The target is an aspartate kinase from Oscillospiraceae, a family of gut-associated bacteria, and the chain used here may be only one domain of it. Aspartate kinase catalyzes the first step of the bacterial pathway that turns aspartate into lysine, threonine and methionine.

The target chain reads: MIKTITDIEFFPEVAIVTLNNIPNTPSSIANILSVIAENGISIDMISQTEPYKDKINLSFTLSQDDLSEVIGLTGKFKSLAPSIKADINGNNTKILLSGDGMRSESGVAAELFSLFAKENIRVKLITTAETEISCLIDIKDVEAAKKILL

The binder is a minibinder of 63 residues, three helices joined by loops. Its starting sequence reads: MSIDYEEFKKNFEYYKKSFEEAIEKGKISDETVEVFEYAMNDVTLTKDAKIFLLYYLLEKVLQ

Predicted starting complex, target first:
Amino acid sequence: MIKTITDIEFFPEVAIVTLNNIPNTPSSIANILSVIAENGISIDMISQTEPYKDKINLSFTLSQDDLSEVIGLTGKFKSLAPSIKADINGNNTKILLSGDGMRSESGVAAELFSLFAKENIRVKLITTAETEISCLIDIKDVEAAKKILL
Amino acid sequence: MSIDYEEFKKNFEYYKKSFEEAIEKGKISDETVEVFEYAMNDVTLTKDAKIFLLYYLLEKVLQ
Repeated sequence: MIKTITDIEFFPEVAIVTLNNIPNTPSSIANILSVIAENGISIDMISQTEPYKDKINLSFTLSQDDLSEVIGLTGKFKSLAPSIKADINGNNTKILLSGDGMRSESGVAAELFSLFAKENIRVKLITTAETEISCLIDIKDVEAAKKILL
Repeated sequence: MSIDYEEFKKNFEYYKKSFEEAIEKGKISDETVEVFEYAMNDVTLTKDAKIFLLYYLLEKVLQ
């Protein structure tokens, strides 16, 4: 299963920002993303929760070097929706796993998470595509992750 | 020298007070002071977010 992965890359110093209690409207996400883009901040992984009680949560990742700019935006997020609460943590590493074989192989994500579970590695965010899996983990777990993946 | 994050987190109020004292002594740039005060007074941020952001600012000052 892991052998269908042909490339593994580690990107250190990643921050995750989670905006909670966003009103469940299409304009809410669009306005938030527009504020980020207008300020020249490059975001990478993006994830949205399914609506619950007419609220959604949005998580996105960025280079830790850009946190000073994000701190300046929290007031603009609050102006868009007073209910928004922002959580921020850093010292994460993104692991990008890729391989064309993943297109035709089921269970790659399941095997990956089984290996992480053996080492008690918590994944903070995951995104997947046809031939890629991206995982965000705490820096403290990077050496353990390398041992099981490299 | 880098500060261990778990030690920092356990002693957040001490480090916050130390940073405030450094501001009073003029040892922190105006830009960093603005970010610090904005972050610490922002009701939008969780407590955990404020803890990490102070850690981040302290690491920048100490490098």

The site on the target has two parts. A helical stretch contributes Gln64, Asp65, Leu67, Ser68, Ile71, Thr74 and Lys78, with Leu67 and Ile71 as its greasy members. Beside it runs a strand, Lys85 to Ile88, flanked by the loop residues Ile84, Gly90 and Asn91. The surface therefore offers a hydrophobic patch, a polar and charged rim, and a strand backbone able to hydrogen-bond.

The starting binder meets this site with its second helix, the loop after it and its third helix. Val35 and Tyr38 lie against target Ile71. In the loop, Asp42 hydrogen-bonds to Thr74, and Thr44 and Thr46 each pair backbone to backbone with Ala86. On the third helix, Ala49, Phe52, Leu53 and Tyr56 cover the ground from Asp87 across to Leu67. The structures and binding effects described here are all computed estimates, and only experiment could confirm them.

The first variant puts leucine in place of Phe52. In the starting design this third-helix phenylalanine rests against the target's Leu67, Ile88 and Gly90, bridging the helical and strand sides of the site. The variant is a far poorer predicted binder, and the baseline stays as it is. The model settles on no reliable placement for it, so Leu52 has no contacts to read. Since this is the only change, the loss belongs to position 52; leucine is smaller and lacks the flat aromatic ring, which probably leaves the patch less well covered.

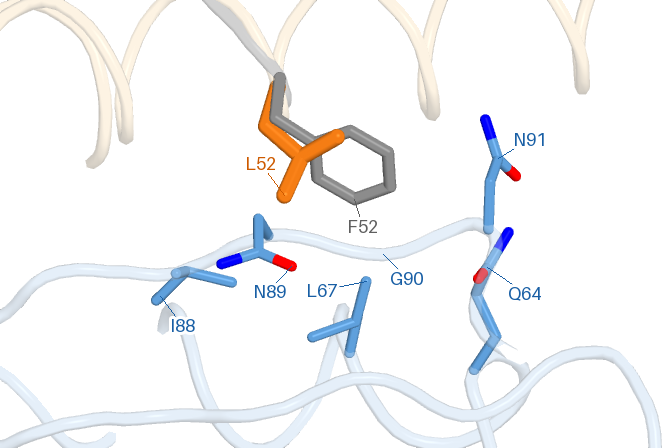
Leucine in place of Phe52, laid onto the earlier design's pose near target Leu67, Ile88 and Gly90, with the old side chain gray, the new one orange and the target's residues blue. Here and below, any dashes link polar atoms that lie close in one sampled model; a bond that most other predictions lack is treated as absent in the text.

Next come two changes together: asparagine in place of Asp42, the loop residue hydrogen-bonded to target Thr74, and tyrosine in place of Phe52. The pair is disfavored by the calculation, plainly though not drastically. Again the binder has no dependable predicted placement. Tyrosine keeps the ring but adds a polar hydroxyl, which may suit a greasy contact less well; the change at Asp42 could equally be to blame.

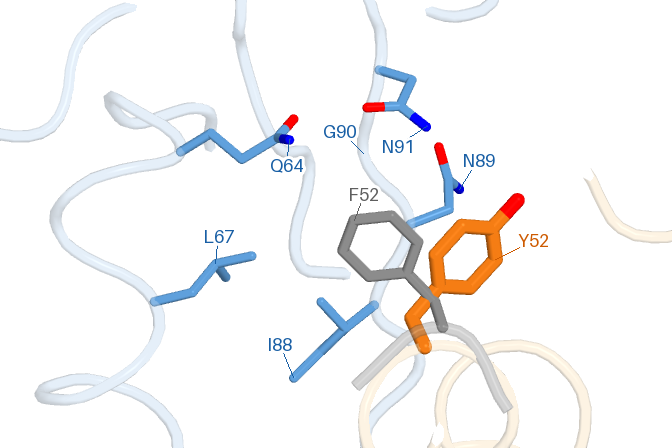
Tyrosine in place of Phe52, laid onto the earlier design's pose, with target Gln64, Leu67, Ile88 and Asn91 among the residues drawn.

Another variant carries methionine in place of Leu45 and methionine in place of Phe52. Leu45, in the loop, only grazes the target's Thr74, Lys85, Ala86 and Ile88, while Phe52 makes the contacts already described. Together the changes are predicted to weaken binding severely, and the baseline is kept. No trustworthy pose emerges. Methionine is hydrophobic but not aromatic, so the loss of the ring is a plausible cause, though the pair does not separate the two positions.

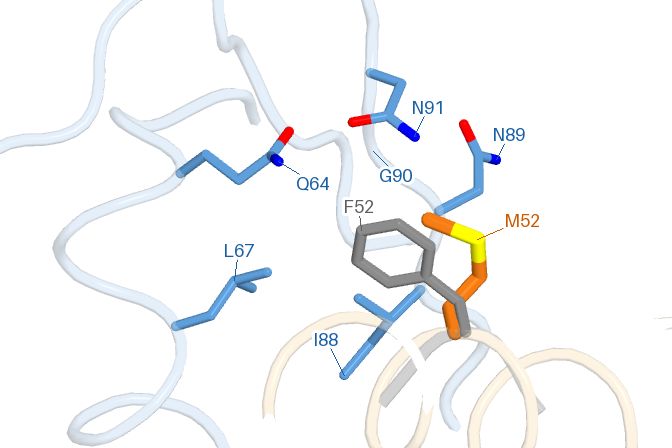
Methionine in place of Phe52, laid onto the earlier design's pose beside target Leu67, Ile88 and Gly90.

The next variant pairs valine in place of Thr44 with histidine in place of Tyr56. Thr44 lies against target Ile84 and Lys85 while its backbone bonds to that of Ala86; Tyr56, on the third helix, touches Leu67 and hydrogen-bonds to Ser68. This variant is a better predicted binder, so Val44 and His56 enter the baseline. Val44 keeps the backbone pairing and now reaches Thr74, Lys78 and Ala86 as well, while His56 shifts to Gln64, touching it and hydrogen-bonding to its backbone. Valine's fully nonpolar side chain probably suits its broader contact, but the two changes share the credit.

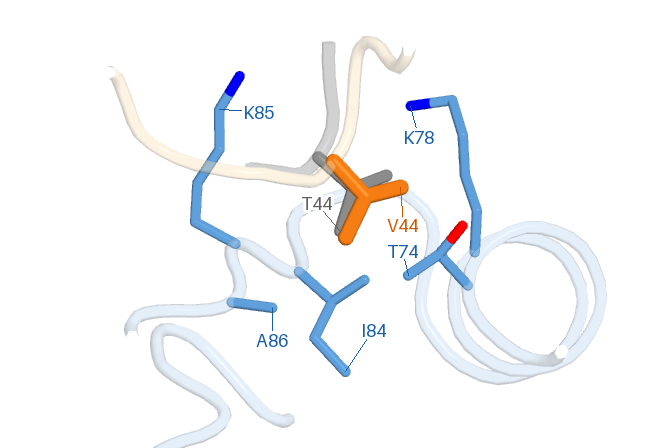
Valine in place of Thr44, with target Thr74, Lys78, Ile84, Lys85 and Ala86.

Serine in place of Val44 is then combined with glutamine in place of Phe52. Val44 has the contacts just listed, and Phe52 in this baseline extends over Gln64 and Asn91 in addition to Leu67, Ile88 and Gly90. The calculation strongly disfavors the combination, and neither change is kept. The predicted placement is lost. Both replacements put polar groups where hydrophobic ones had been, a likely reason for the drop, though not one that can be assigned to either residue.

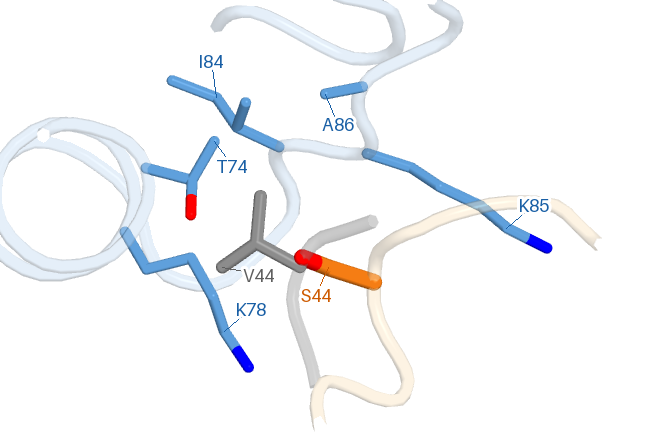
Serine in place of Val44, with target Thr74, Lys78, Ile84, Lys85 and Ala86.

Valine in place of Ala39 is a single change on the second helix, where the alanine does no more than brush target Ile71. The variant is predicted to bind about as well as the baseline, which is left unchanged. Val39 makes no lasting contact, and nearby Val35 loses its touch on Ser68 and Tyr38 its hydrogen bond to Thr74. Position 39 appears to sit at the margin of the interface, where a slightly larger side chain matters little.

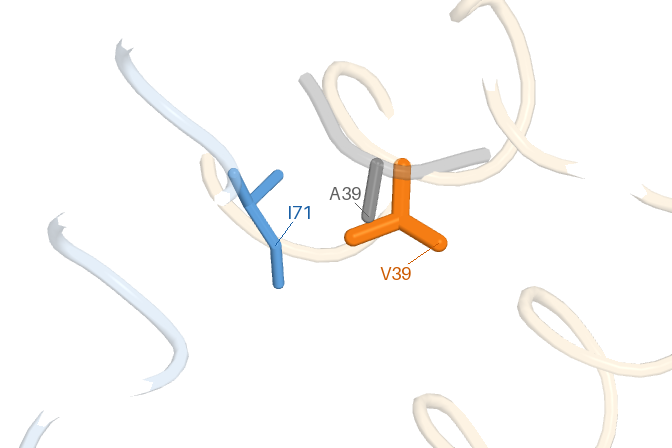
Valine in place of Ala39, near target Ile71.

Phenylalanine in place of Glu59 tests the third helix at a residue with no steady contact to the target. The calculation separates this variant from the baseline by almost nothing, and Glu59 remains. Phe59 finds no steady contact either, so an added aromatic ring seems to gain nothing where there is no surface for it to cover.

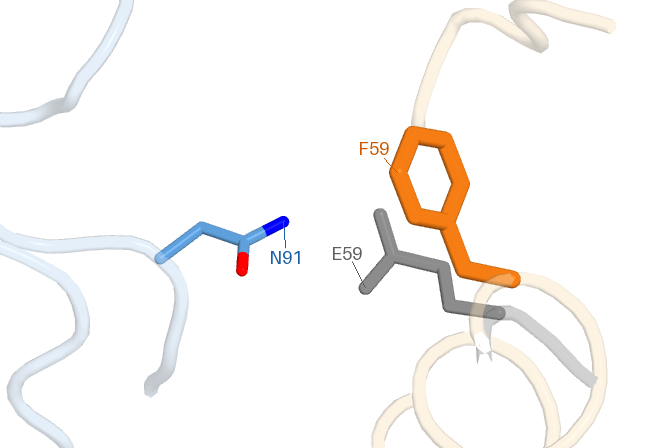
Phenylalanine in place of Glu59, with target Asn91.

The loop is altered twice in the following variant: threonine in place of Asp42 and phenylalanine in place of Leu45. Asp42 both touches Thr74 and hydrogen-bonds to it; Leu45 only skims Ile71, Thr74, Ala86 and Ile88. The result is a much poorer predicted binder, and the baseline stands. Phe45 does press on all four of those residues, but Thr42 loses its hold on Thr74, and Val43 and Val44 give up contacts with Lys78, Lys85 and Ala86. The bulkier ring may disturb the loop around it, although the lost aspartate may matter as much.

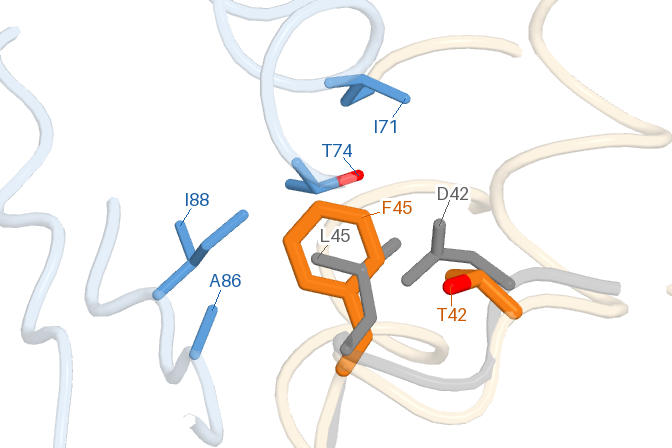
Phenylalanine in place of Leu45 and threonine in place of Asp42, with target Ile71, Thr74, Ala86 and Ile88.

Methionine in place of Thr46 is next joined to leucine in place of Phe52. Thr46 pairs with the backbone of Ala86 and both touches and hydrogen-bonds to Asp87; Phe52 spans the patch from Gln64 to Asn91. Binding is predicted to weaken greatly, and both old residues are retained. The variant has no reliable pose. Methionine cannot replace threonine's hydroxyl near Asp87, but leucine at 52 was already very costly on its own, so the share due to position 46 is unknown.

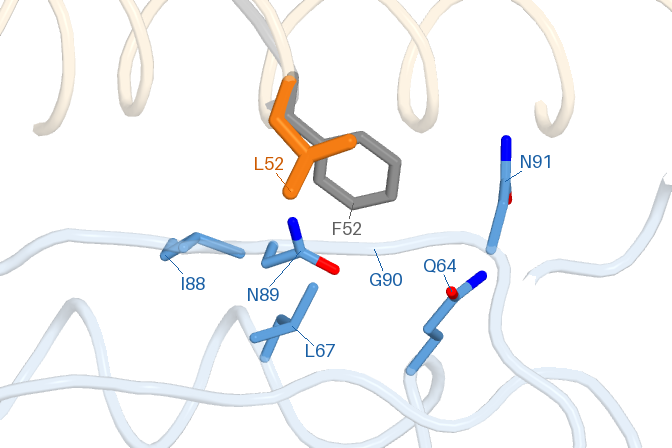
Leucine in place of Phe52, laid onto the earlier design's pose, with target Gln64, Leu67, Ile88, Gly90 and Asn91.

Lysine in place of Tyr38 is another single change on the second helix. The tyrosine lies against target Ile71 and Gly72 and hydrogen-bonds to Thr74. The variant is favored by the calculation, and Lys38 joins the baseline. Yet the new side chain merely grazes Ile71 and makes no hydrogen bond here, so the visible contacts do not explain the gain.

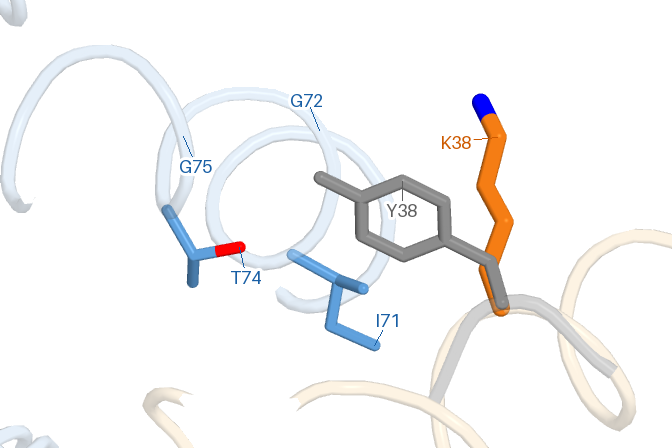
Lysine in place of Tyr38, with target Ile71, Gly72, Thr74 and Gly75.

Threonine in place of Val44 and tyrosine in place of His56 bring back the starting residues at both positions, now alongside Lys38. Val44 touches Thr74, Lys78, Ile84, Lys85 and Ala86, and His56 holds Gln64. This variant is a poorer predicted binder, and the baseline keeps valine and histidine. Thr44 retains its backbone pairing but loses side-chain contact with Lys78 and Ala86, while Tyr56 keeps the same contacts as histidine. That hints at position 44, where threonine is more polar than valine, without proving it.

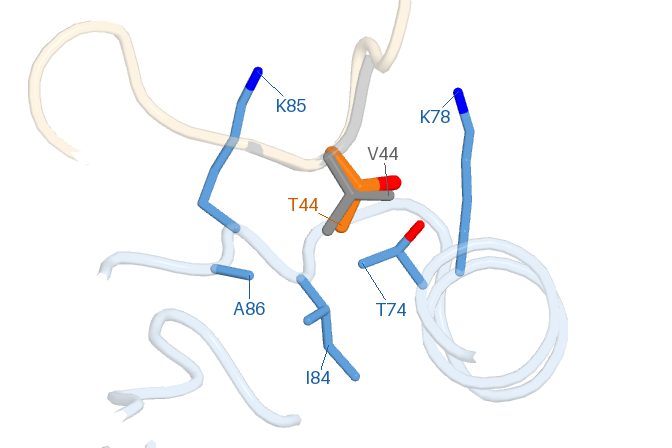
Threonine in place of Val44, with target Thr74, Lys78, Ile84, Lys85 and Ala86.

Arginine in place of Phe52 is combined with aspartate in place of Glu59, whose side chain at most brushes target Asn91. Phe52 still covers its patch around Leu67 and Ile88. The pair is a far poorer predicted binder and is not carried forward. Neither new residue holds a steady contact, and although Lys38 gains hydrogen bonds to Ser68, Ala49 loses Ile88. A positive charge is probably a poor substitute for an aromatic ring over a largely greasy patch.

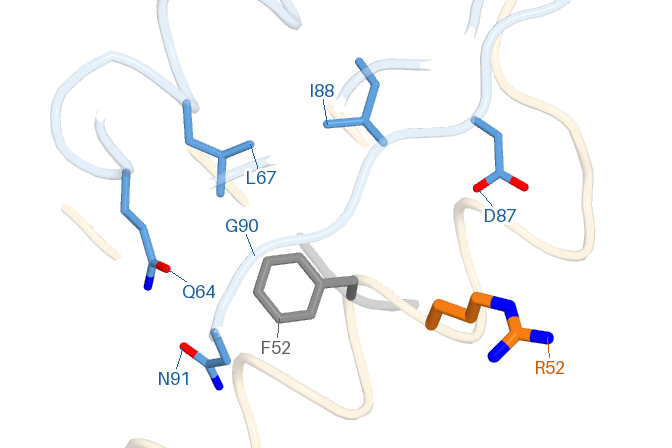
Arginine in place of Phe52, with target Gln64, Leu67, Asp87, Ile88, Gly90 and Asn91.

Glutamine in place of Leu45 arrives with glutamate in place of Asp48. Leu45 skims Ala86 and Ile88, and Asp48, at the start of the third helix, lightly touches Asp87. The calculation strongly disfavors this variant, so the baseline does not move. The binder is now predicted to dock in a different pose, with Gln45 grazing Asn91 and Glu48 making no steady contact. Swapping a hydrophobic side chain for a polar one may contribute, but neither change was tried alone.

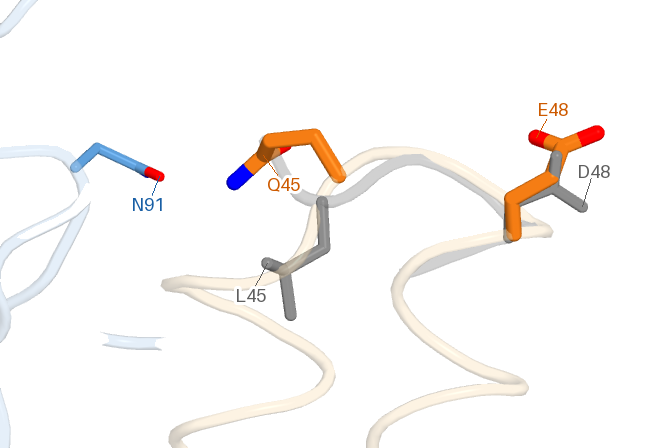
Glutamine in place of Leu45 and glutamate in place of Asp48, with the old binder laid onto the new pose near target Asn91.

Position 48 changes again in a variant with asparagine in place of Asp48 and methionine in place of Leu53. Asp48 still sits lightly beside Asp87, while Leu53 lies against Leu67, Ile71 and Ile88. Together they are predicted to strengthen binding, and both enter the baseline. Met53 holds the same three residues, Asn48 still just touches Asp87, and Leu45 now rests on Ile71. Asparagine removes a negative charge next to the target's own aspartate, which may help, but methionine could also be responsible.

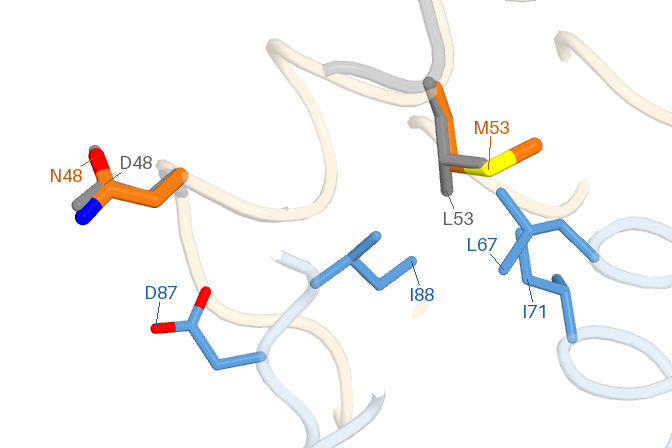
Methionine in place of Leu53 and asparagine in place of Asp48, with target Leu67, Ile71, Asp87 and Ile88.

Two arginines follow, one in place of Lys9 on the first helix and one in place of Glu59. Neither old residue makes steady contact with the target. The variant is about level with the baseline as a predicted binder, and neither change is adopted. Arg9 stays clear of the target, whereas Arg59 forms a salt bridge with the target's Glu13. That opposite-charge pairing brings no predicted benefit, perhaps because it lies at the edge of the interface.

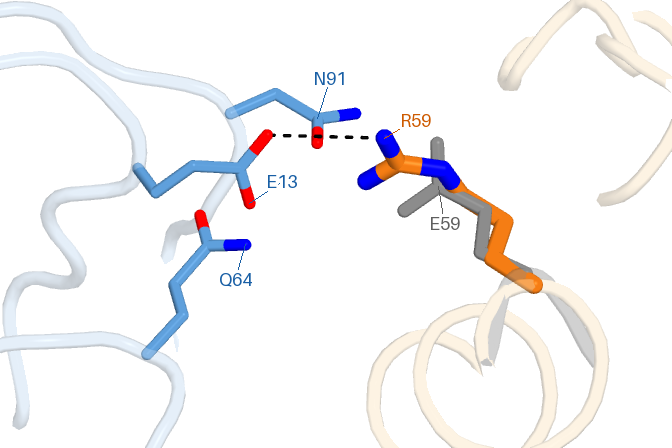
Arginine in place of Glu59, with target Glu13, Gln64 and Asn91.

Arginine in place of Glu59 is also examined by itself, starting from the same contact-free glutamate. The prediction is again essentially unchanged, and Glu59 stays. This time Arg59 only grazes Asn91, with no salt bridge, which fits a position that has little influence on binding.

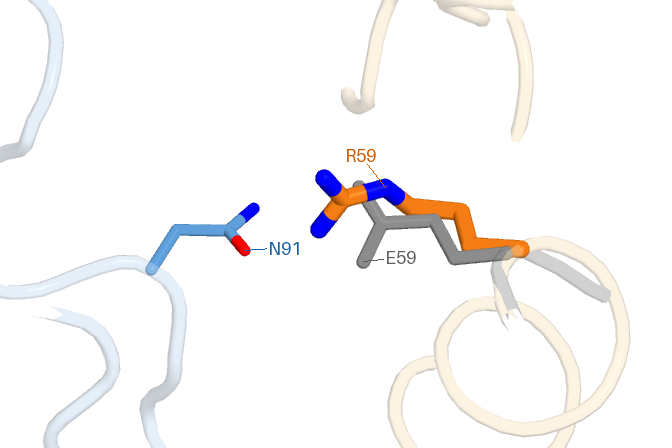
Arginine in place of Glu59, with target Asn91.

Proline in place of Val43 is paired with methionine in place of Leu58. Val43, in the loop, touches Lys78 and makes a backbone hydrogen bond to Lys85; Leu58, on the third helix, has no steady contact. The calculation rates the variant and the baseline nearly alike, and the baseline is retained. Pro43 loses Lys78 but keeps the backbone bond to Lys85, which may be why so little changes, and Met58 remains away from the target.

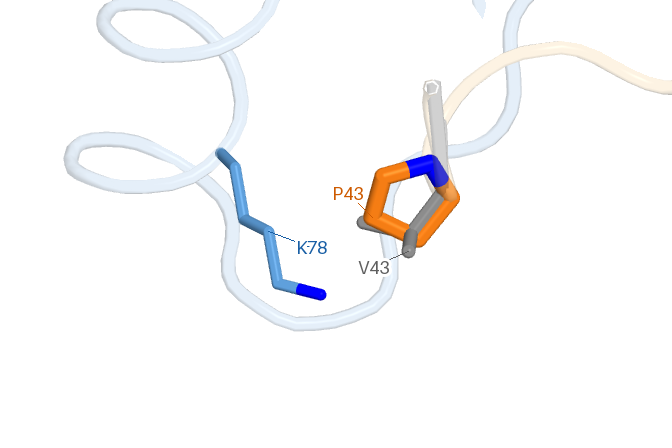
Proline in place of Val43, with target Lys78.

The overall best is therefore the baseline carrying Lys38, Val44, Asn48, Met53 and His56, a far better predicted binder than the starting design. Its sequence reads: MSIDYEEFKKNFEYYKKSFEEAIEKGKISDETVEVFEKAMNDVVLTKNAKIFMLYHLLEKVLQ

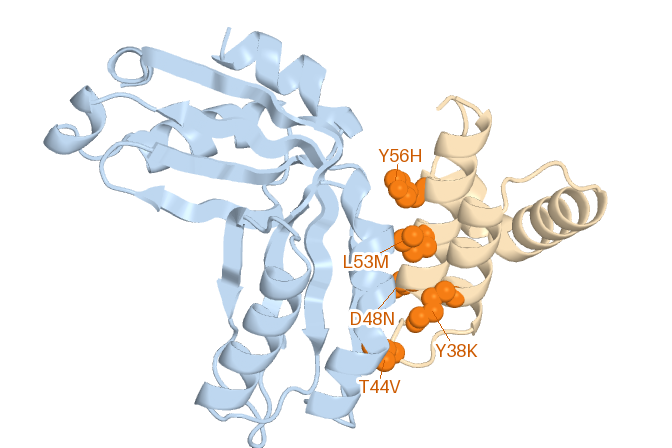
The whole final complex, with the target pale blue, the binder pale orange and the side chains that differ from the start shown as orange spheres.

What this target wants, as far as the predictions show, is first an aromatic, nonpolar side chain at position 52, set over Leu67, Ile88 and Gly90. Every replacement there is disfavored, but only leucine was tested alone; tyrosine, methionine, glutamine and arginine always came with another change. Position 53, facing Leu67, Ile71 and Ile88, accepts a flexible hydrophobic residue, and methionine belongs to a favored pair.

The loop carries the other half of the interface. Its backbone pairs with Ala86 through positions 44 and 46, and the predictions favor valine at 44, though always in company with a change elsewhere. Asp42 holds Thr74 and Thr46 holds Asp87, and variants altering either did poorly, always with a second change present. Leu45 is best left as a modest hydrophobic residue, since methionine, phenylalanine and glutamine all appeared in strongly disfavored pairs. Beside Asp87, asparagine at 48 looks preferable to an acid, with the same caution. Histidine at 56 can hold the backbone of Gln64, but its own value is not isolated.

Lysine at 38 is favored on its own merits, for reasons the contacts do not reveal. Positions 39 and 59 tolerate change without reward, so effort is better spent elsewhere. Above all, the predictions advise against polar or charged groups over the Leu67 and Ile88 patch, and against trading a well-placed contact for sheer bulk.